The target was a Hyphomicrobiales protein annotated as thymidylate synthase.

Target sequence: MDWNPSDHDRVVATGEAVACEFGAGLALLHLKSNVYYSLNGVGAFIWEQIQEPRSILDIRSAVLARYNVDAERCKADVEGLLKGLTEAGLARLHREELV

Starting nanobody, numbered sequentially along the chain: QVQLVESGGGLVQAGGSLRLSCAASGNINKIYSMGWYRQTPGSQRELVATIRNYDGNFAGNTNYVDSVKGRFTISGDNAKNTVYLQMSSLKPEDTAVYYCNLLDELTGGLLSKVYWGQGTQVTVSS

Modelled complex:
Amino acid sequence: MDWNPSDHDRVVATGEAVACEFGAGLALLHLKSNVYYSLNGVGAFIWEQIQEPRSILDIRSAVLARYNVDAERCKADVEGLLKGLTEAGLARLHREELV
Amino acid sequence: QVQLVESGGGLVQAGGSLRLSCAASGNINKIYSMGWYRQTPGSQRELVATIRNYDGNFAGNTNYVDSVKGRFTISGDNAKNTVYLQMSSLKPEDTAVYYCNLLDELTGGLLSKVYWGQGTQVTVSS
């Protein structure tokens, strides 16, 4: 069950959490598990990108356009966050809506 | 799986002092930060103070809401995974339930799992 998406796979928030502002980022309550999460400012930006299905490549491009970070760090941060969100049930790969 | 135990609340007269403690135990992966929040009935939970943890060390990276600056101090004990809130010059407006939280870093430093304590009442009489 290893996380192994391609750049063209899309990720989307599951809609199973409520979000509110929390410092410079967001707090998320996952409704099914009643577990709280926190996203920092960059994490919150990535979260905004996946409120509609978005390719991993497009998410990385958005981060690079917004923040002063090199491409390798961006890749690691974006993929690490998307993996963490998926494992928490906050996001999923959205292959059935490929258009 | 992570437990937060708050202590030190109570009734105190205006101008007085209290020290809150919050001890963390259980299966903590990596503490990103710990902090104190407070809530009055009918209001949202408000940030009071936070302290960042870097590689097991509660560093001097602290943040305070403006209304408590100069009166409250957050600190940590690295060996005990415990944070304290020293509250001085207490005012009736500081009356609230005080909650400790712990942000346990999941991945990449961008996402943390948040644990909350059960809260401790602080009541400041005039």
């Amino acid at each position: 069950m290893d996380w192994n998406p391609s750049d063209h796979d899309r990720v989307v928030a599951t809609g199973e959490a409520v979000a509110c502002e929390f410092g410079a980022g967001l707090a998320l309550l996952h409704l099914k598990s009643n577990v709280y999460y926190s996203l920092n400012g960059v994490g919150a930006f990535i979260w905004e990108q996946i409120q509609e299905p978005r390719s991993i490549l497009d998410i990385r491009s958005a981060v690079l356009a917004r923040y002063n970070v090199d491409a390798e760090r961006c890749k690691a941060d974006v993929e690490g966050l998307l993996k963490g969100l998926t494992e928490a049930g906050l996001a999923r790969l959205h292959r059935e809506e490929l258009v | 799986q992570v437990q937060l135990v708050e202590s030190g609340g109570g009734l105190v007269q205006a101008g007085g002092s209290l020290r809150l403690s919050c001890a963390a135990s259980g299966n903590i992966n990596k503490i990103y930060s710990m902090g104190w929040y407070r809530q009055t009935p009918g209001s949202q939970r408000e940030l009071v103070a936070t302290i960042r943890n870097y590689d097991g060390n509660f560093a001097g990276n602290t943040n305070y809401v403006d209304s408590v600056k100069g009166r409250f101090t957050i600190s940590g004990d690295n060996a005990k995974n415990t944070v304290y809130l020293q509250m001085s010059s207490l005012k009736p407006e500081d009356t609230a339930v005080y909650y400790c939280n712990l942000l346990d870093e999941l991945t990449g430093g961008l996402l943390s799992k948040v644990y909350w304590g059960q809260g401790t009442q602080v009541t400041v009489s005039s």

All structures and binding effects described here were computed predictions, not experimental findings.

## Step 1: p.Leu111Phe

Leu111, in the binder's CDR3 loop, lay against target Tyr37, Leu39, Leu81, Gly84 and Leu85. Prediction placed p.Leu111Phe above the starting design, and it became the parent sequence. Phenylalanine kept those contacts and also reached target Ala88 and Leu90, probably filling the hydrophobic pocket between strand and helix more completely.

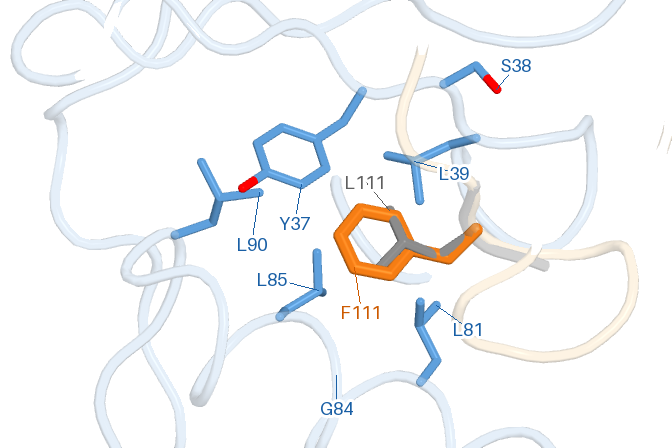
Position 111 is shown with p.Leu111Phe near target Tyr37, Leu81 and Leu85 (old side chain gray, new orange, target blue). In every panel, a dashed line is a polar contact in that particular model; the text follows the consensus of the predictions, so the two can differ.

## Step 2: p.Lys113Pro

Binder Lys113 rested on target Val35 and Tyr37. With p.Lys113Pro in place, predicted binding was far weaker than for the parent sequence. No reliable pose emerged. Proline probably distorted the stretch of CDR3 that paired with the target strand, besides removing a long side chain.

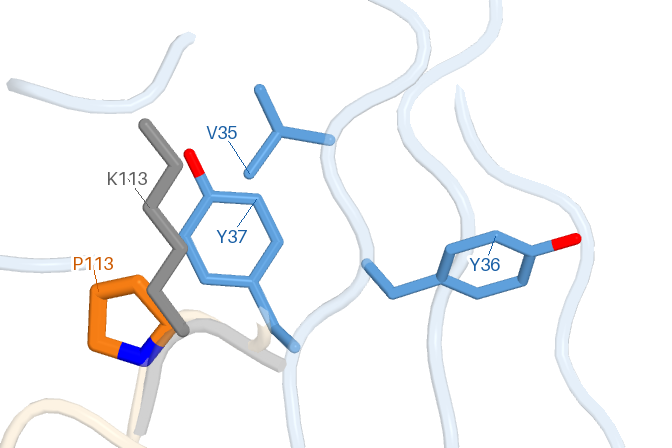
The replacement p.Lys113Pro is shown beside target Val35, Tyr36 and Tyr37.

## Step 3: p.Leu103Arg + p.Leu110Met + p.Ser112Leu

In CDR3, Leu103 grazed target Ser38, and Ser112 shared a backbone hydrogen bond with it. Leu110 made a backbone bond to target Asn40 and touched Val42, Asp77 and Leu81. The variant ended up with about the same predicted binding and was not retained. Arg103 hydrogen-bonded to Ser38, Met110 still reached Leu81, and both backbone bonds survived, but binder Gly109 lost its bond to Asn40. Gains and losses may have cancelled.

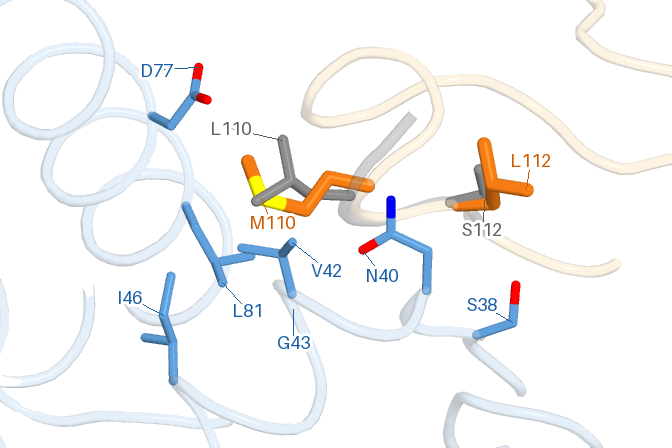
The replacements p.Leu110Met + p.Ser112Leu are shown near target Ser38, Asn40 and Leu81.

## Step 4: p.Leu103Ile + p.Ser112Pro

Binder Leu103 and Ser112 both met target Ser38, the first lightly and the second through its backbone. In the model, this mutant looked like a large setback, and its position on the target was uncertain. Proline lacks the amide hydrogen used in strand pairing, making it the likelier cause, although it was not tested alone.

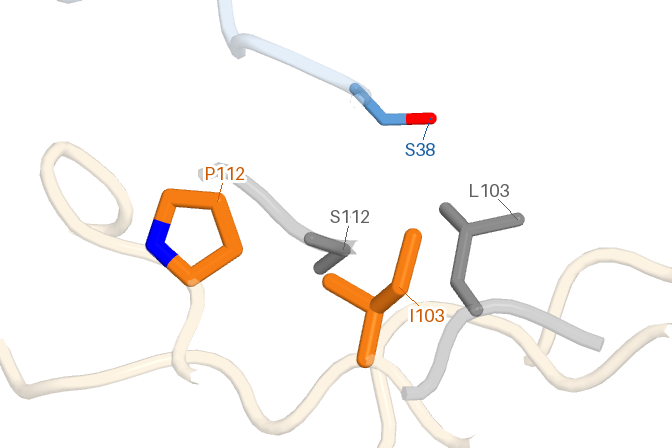
The replacements p.Leu103Ile + p.Ser112Pro are shown with target Ser38.

## Step 5: p.Asn101Glu + p.Phe111Asn + p.Ser112Thr

Asn101 of CDR3 brushed target Phe22, Phe111 filled the pocket, and Ser112 paired with target Ser38. The predicted effect on binding was strongly unfavorable. No dependable complex was obtained. A polar asparagine in the leucine-lined pocket was a plausible cause, but the other replacements could have contributed.

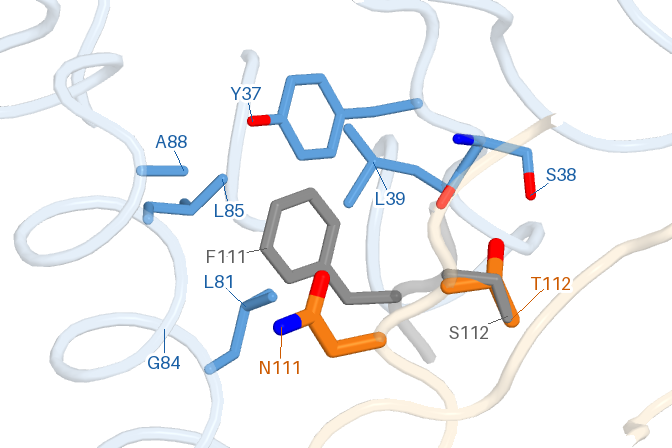
The replacements p.Phe111Asn + p.Ser112Thr are overlaid on the parent's pose near target Ser38, Leu39 and Leu81.

## Step 6: p.Leu106Thr + p.Gly109Gln + p.Phe111Val

Within CDR3, Leu106 touched target Tyr37, the Gly109 backbone bonded to target Asn40, and Phe111 occupied the pocket. Modelling ranked the variant far below the parent sequence and could not place it with confidence. Smaller residues at 106 and 111 probably left hydrophobic surface uncovered, while losing glycine may have strained the loop.

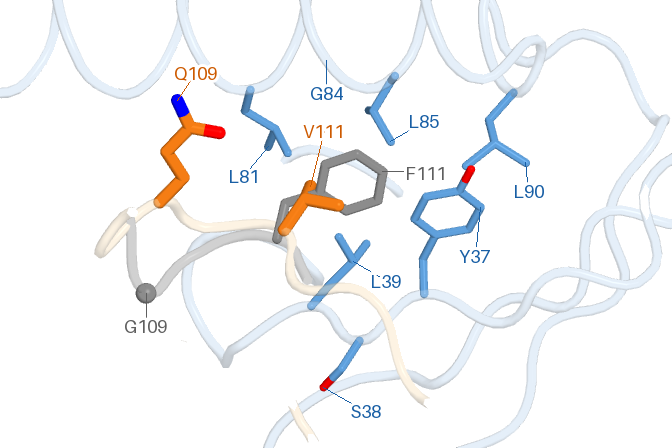
The replacements p.Gly109Gln + p.Phe111Val are shown near target Tyr37, Leu39 and Leu85.

## Step 7: p.Val114Ser

Binder Val114 paired its backbone with target Tyr36 and contacted Tyr36, Tyr37 and Ser38. With serine there, the target was predicted to be engaged about equally well, and the parent sequence stayed. The Ser38 contact disappeared, as did that between binder Trp116 and Tyr36. The backbone bond remained, suggesting that valine's side chain had contributed little.

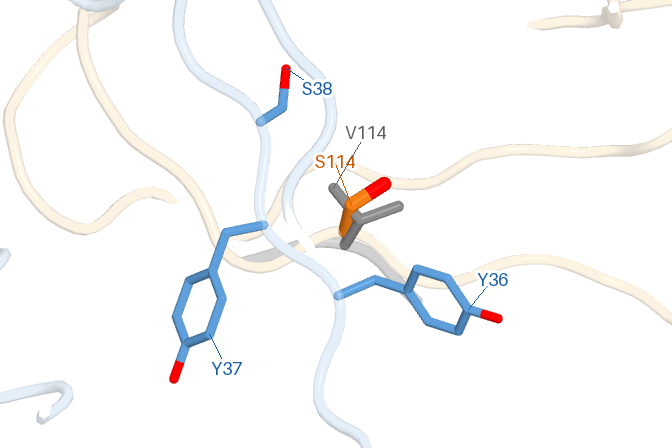
The replacement p.Val114Ser is shown against target Tyr36, Tyr37 and Ser38.

## Step 8: p.Leu110Ile + p.Val114Met

Binder Leu110 touched target Val42, Asp77 and Leu81, while Val114 lay across target Tyr36 to Ser38. This pair gave better predicted binding, and both replacements were carried forward. Ile110 exchanged contact with Val42 for Asn40, Met114 extended to target Phe22, and both kept their backbone bonds. Methionine's reach toward an aromatic ring and isoleucine's preference for extended backbones could each have helped.

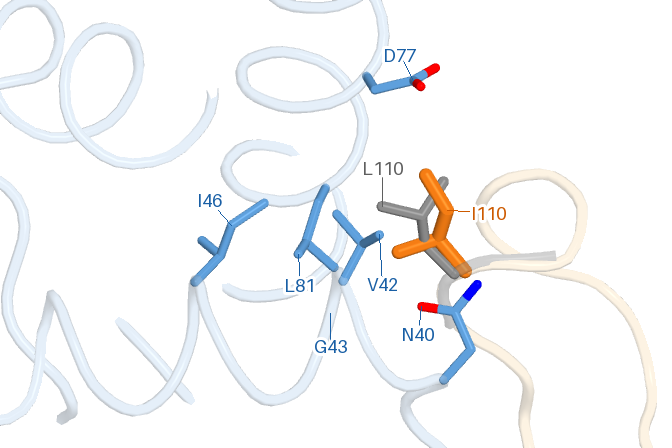
The replacement p.Leu110Ile is shown near target Asn40, Val42, Asp77 and Leu81.

## Step 9: p.Phe111Leu + p.Met114Val

Binder Phe111 reached target Leu90, and Met114 reached target Phe22. The double reversion appeared far worse in the prediction. Both contacts vanished, along with a hydrogen bond from binder Thr107 to the target Gly80 backbone. The shorter side chains evidently covered less hydrophobic surface, and Ile110 did not compensate.

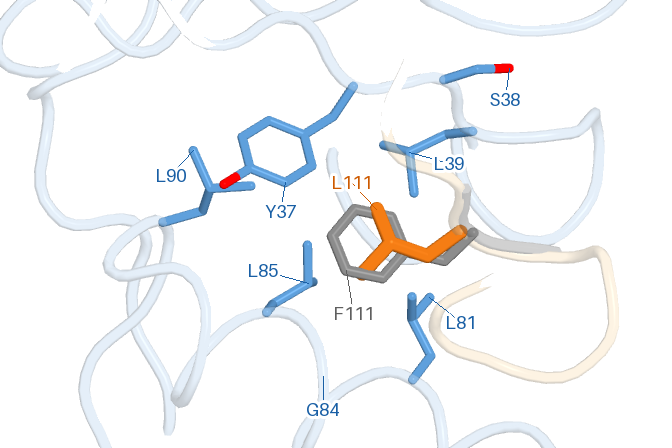
The replacement p.Phe111Leu is shown among target Leu39, Leu81, Leu85 and Leu90.

## Step 10: p.Thr107Ala

Thr107 of CDR3 hydrogen-bonded to the target Gly80 backbone and leaned on Gly80 and Leu81. The computed effect of p.Thr107Ala was neutral, and threonine was kept. Alanine lost the bond and only skimmed the helix. That bond therefore seemed dispensable, perhaps because water could satisfy the same groups.

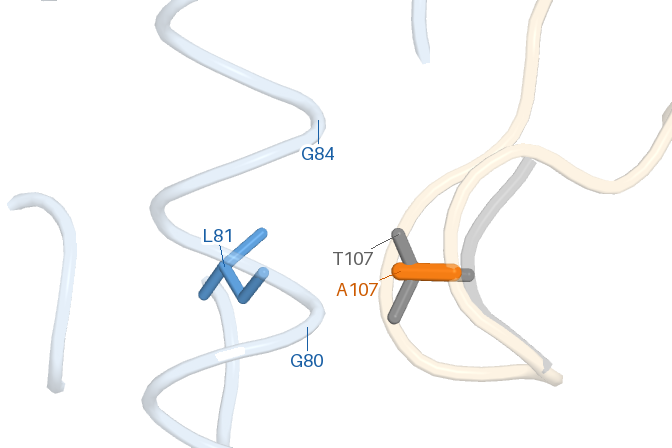
The replacement p.Thr107Ala is shown beside target Gly80, Leu81 and Gly84.

## Step 11: p.Ile110Gln + p.Phe111Ile + p.Ser112Ile

Binder Ile110 and Phe111 both touched target Leu81, while the backbones of Ile110 and Ser112 bonded to target Asn40 and Ser38. Prediction put this variant far beneath the parent sequence. It had no trustworthy pose. Adding polarity at 110 while removing the ring at 111 probably weakened the hydrophobic core of the interface, though the individual effects were unresolved.

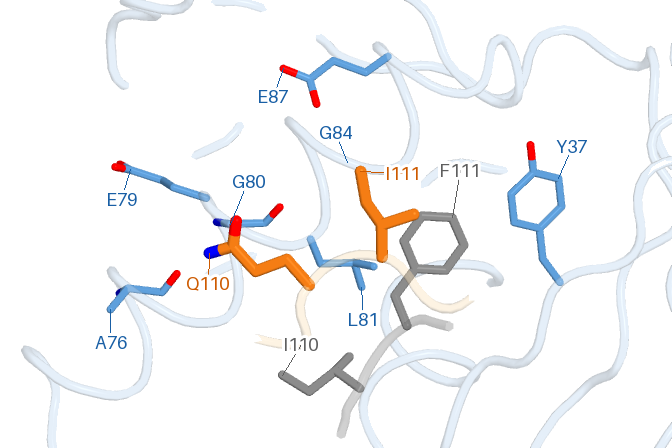
The replacements p.Ile110Gln + p.Phe111Ile are superimposed on the parent's pose near target Tyr37, Gly80 and Leu81.

## Step 12: p.Leu106Pro + p.Ile110Leu

Binder Leu106 rested on target Tyr37, and Ile110 on target Asn40, Asp77 and Leu81. With both replaced, modelled engagement was much poorer. Leu110 kept those contacts and added Val42, but Pro106 made no lasting contact, and binder Thr107 lost its Gly80 bond and Leu81 contact. Since leucine had served at 110 earlier, a loop reshaped by proline was the likelier explanation.

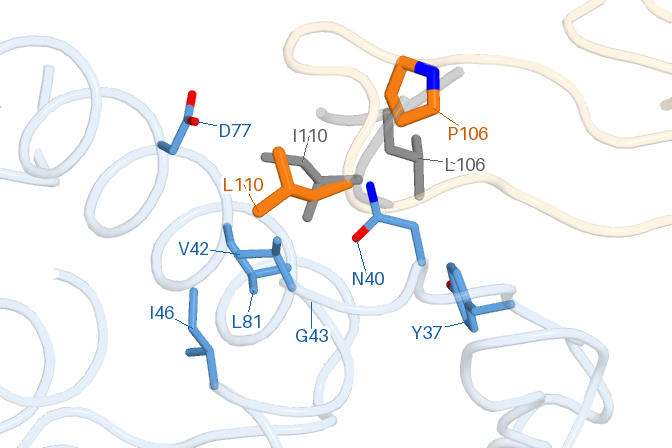
The replacements p.Leu106Pro + p.Ile110Leu are shown near target Tyr37, Asn40 and Leu81.

## Step 13: p.Leu103Glu + p.Ser112Pro + p.Met114Glu

Binder Leu103 and Ser112 met target Ser38, and Met114 contacted target Phe22 and Tyr36 to Ser38. The variant came out with far weaker predicted binding and no convincing pose. As in step 4, Pro112 probably interrupted strand pairing. The glutamates also introduced charge where nonpolar side chains had lain.

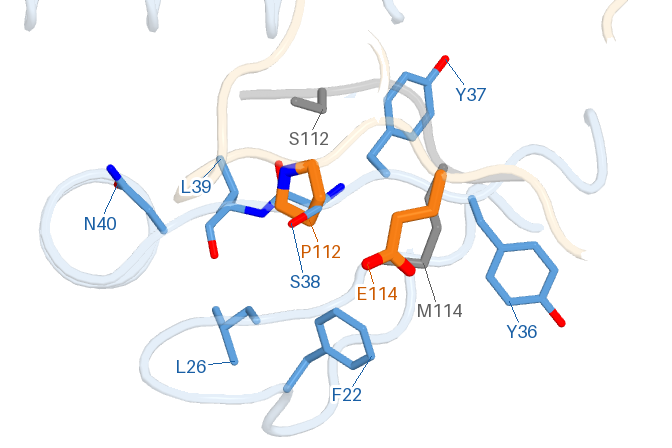
The replacements p.Ser112Pro + p.Met114Glu are laid onto the parent's pose near target Phe22, Tyr36 and Ser38.

## Step 14: p.Ile110Ser + p.Met114Val

Binder Ile110 covered target Asn40, Asp77 and Leu81, while Met114 extended to target Phe22. Computationally, this mutant was a setback. Ser110 retained only its backbone bond, Val114 fell short of Phe22, and binder Gly109 lost its bond to Asn40. Strand pairing apparently could not make up for the lost packing.

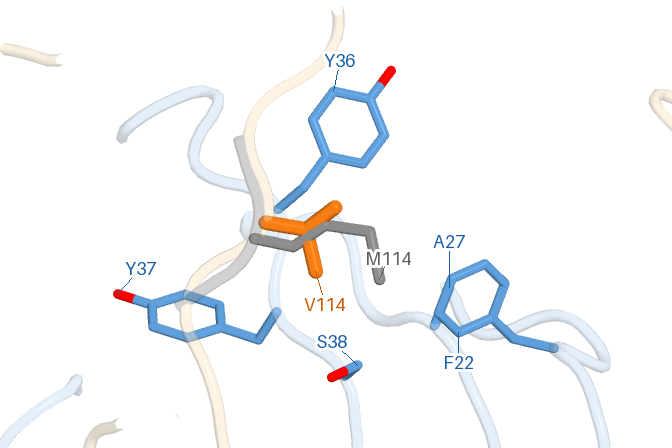
The replacement p.Met114Val is shown near target Phe22, Ala27 and Tyr36.

## Step 15: p.Tyr54Ile + p.Ser112Asn + p.Lys113Arg

Tyr54, in CDR2, had no consistent target contact. Binder Ser112 paired with target Ser38, and Lys113 lay on target Val35 and Tyr37. The predicted effect was favorable, and all three replacements entered the parent sequence. Asn112 added a hydrogen bond to Ser38 alongside the backbone pairing, Arg113 kept lysine's contacts, and Ile54 made no stable contact. The new bond may have helped, although binder Gly109 lost its bond to Asn40 and no replacement was tested alone.

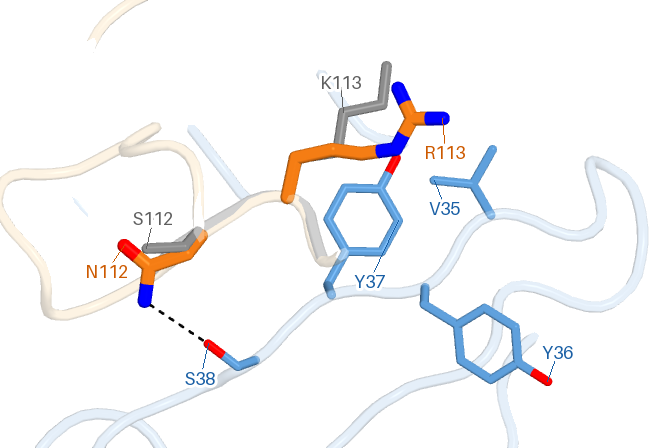
The replacements p.Ser112Asn + p.Lys113Arg are shown along target Val35 to Ser38.

## Step 16: p.Leu103Met + p.Ile110Arg

Binder Leu103 lightly touched target Phe22 and Ser38, and Ile110 contacted target Asn40, Asp77 and Leu81. Modelling placed the variant below the parent sequence. Met103 made firmer contact, and Arg110 formed a salt bridge with Asp77. However, arginine lost Leu81 and approached the positively charged target Arg73, costs that probably outweighed the ion pair.

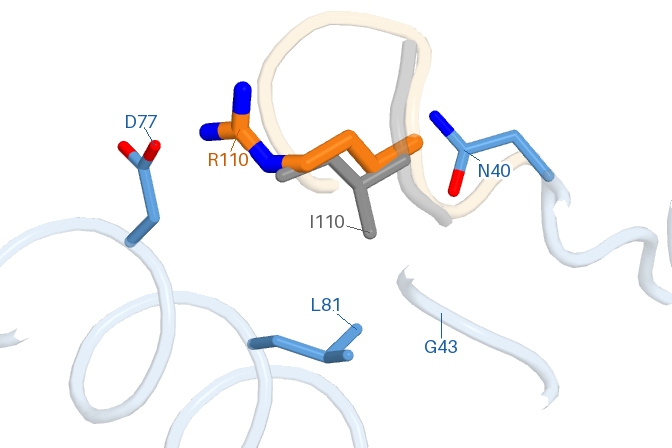
The replacement p.Ile110Arg is shown near target Asn40, Asp77 and Leu81.

## Step 17: p.Phe111Leu + p.Asn112Tyr

Binder Phe111 filled the pocket as far as target Ala88 and Leu90, and Asn112 hydrogen-bonded to target Ser38. With these replacements, predicted engagement fell sharply. Leu111 reached neither Ala88 nor Leu90. Tyr112 kept the backbone pairing but exchanged the additional bond for packing, while binder Gly109 regained its bond to Asn40. Together with step 1, this pointed to an underfilled pocket as one cause.

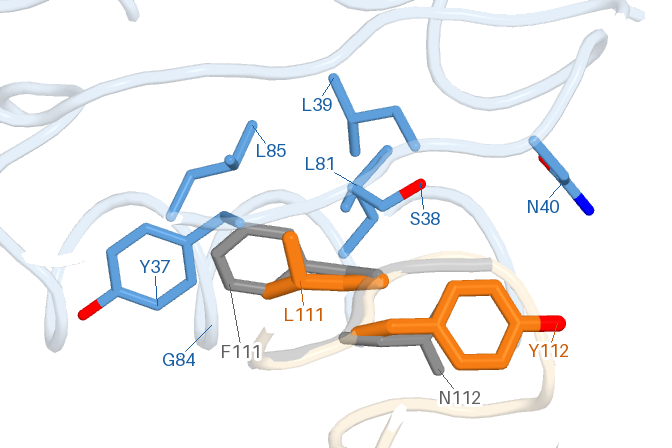
The replacements p.Phe111Leu + p.Asn112Tyr are shown near target Ser38, Leu39 and Leu85.

## What the predictions favored

The best design came from step 15 and carried p.Tyr54Ile + p.Leu110Ile + p.Phe111 in place of leucine, together with p.Ser112Asn + p.Lys113Arg + p.Val114Met. It was predicted to bind far better than the starting nanobody, with a confidently modelled interface.

Final sequence: QVQLVESGGGLVQAGGSLRLSCAASGNINKIYSMGWYRQTPGSQRELVATIRNIDGNFAGNTNYVDSVKGRFTISGDNAKNTVYLQMSSLKPEDTAVYYCNLLDELTGGIFNRMYWGQGTQVTVSS

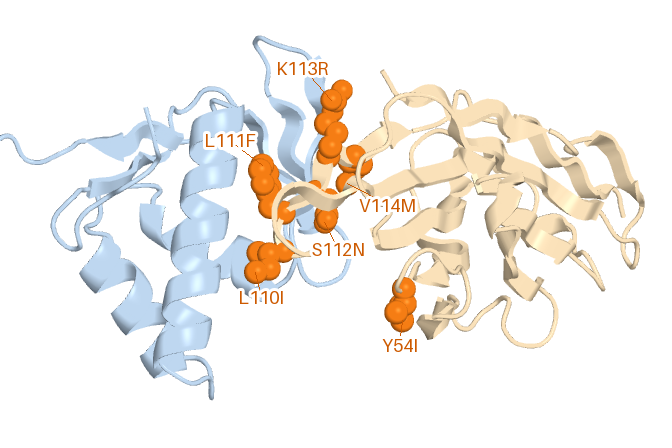
The final complex is shown with the target pale blue, the binder pale orange and the replaced side chains as orange spheres.

The predictions favored a CDR3 that paired with the target strand, with the backbones of binder residues 110, 112 and 114 bonded to target Asn40, Ser38 and Tyr36. The clearest side-chain preference was phenylalanine at 111, in the pocket formed by target Tyr37, Leu39, Leu81, Gly84, Leu85, Ala88 and Leu90.

Support for the other positions came from combined replacements. They favored a nonpolar residue at 110 against target Leu81, asparagine at 112 beside Ser38, a long side chain at 113 over Val35 and Tyr37, and methionine at 114 reaching Phe22. Binder Leu106 also covered target Tyr37, and the framework residues Tyr37 and Trp116 of the binder met target Phe22. The hydrogen bonds of binder Thr107 and Gly109 appeared expendable.

The predictions argued against proline at 106, 112 or 113, smaller or polar residues at 111, and giving up hydrophobic contact at 110, even for a salt bridge.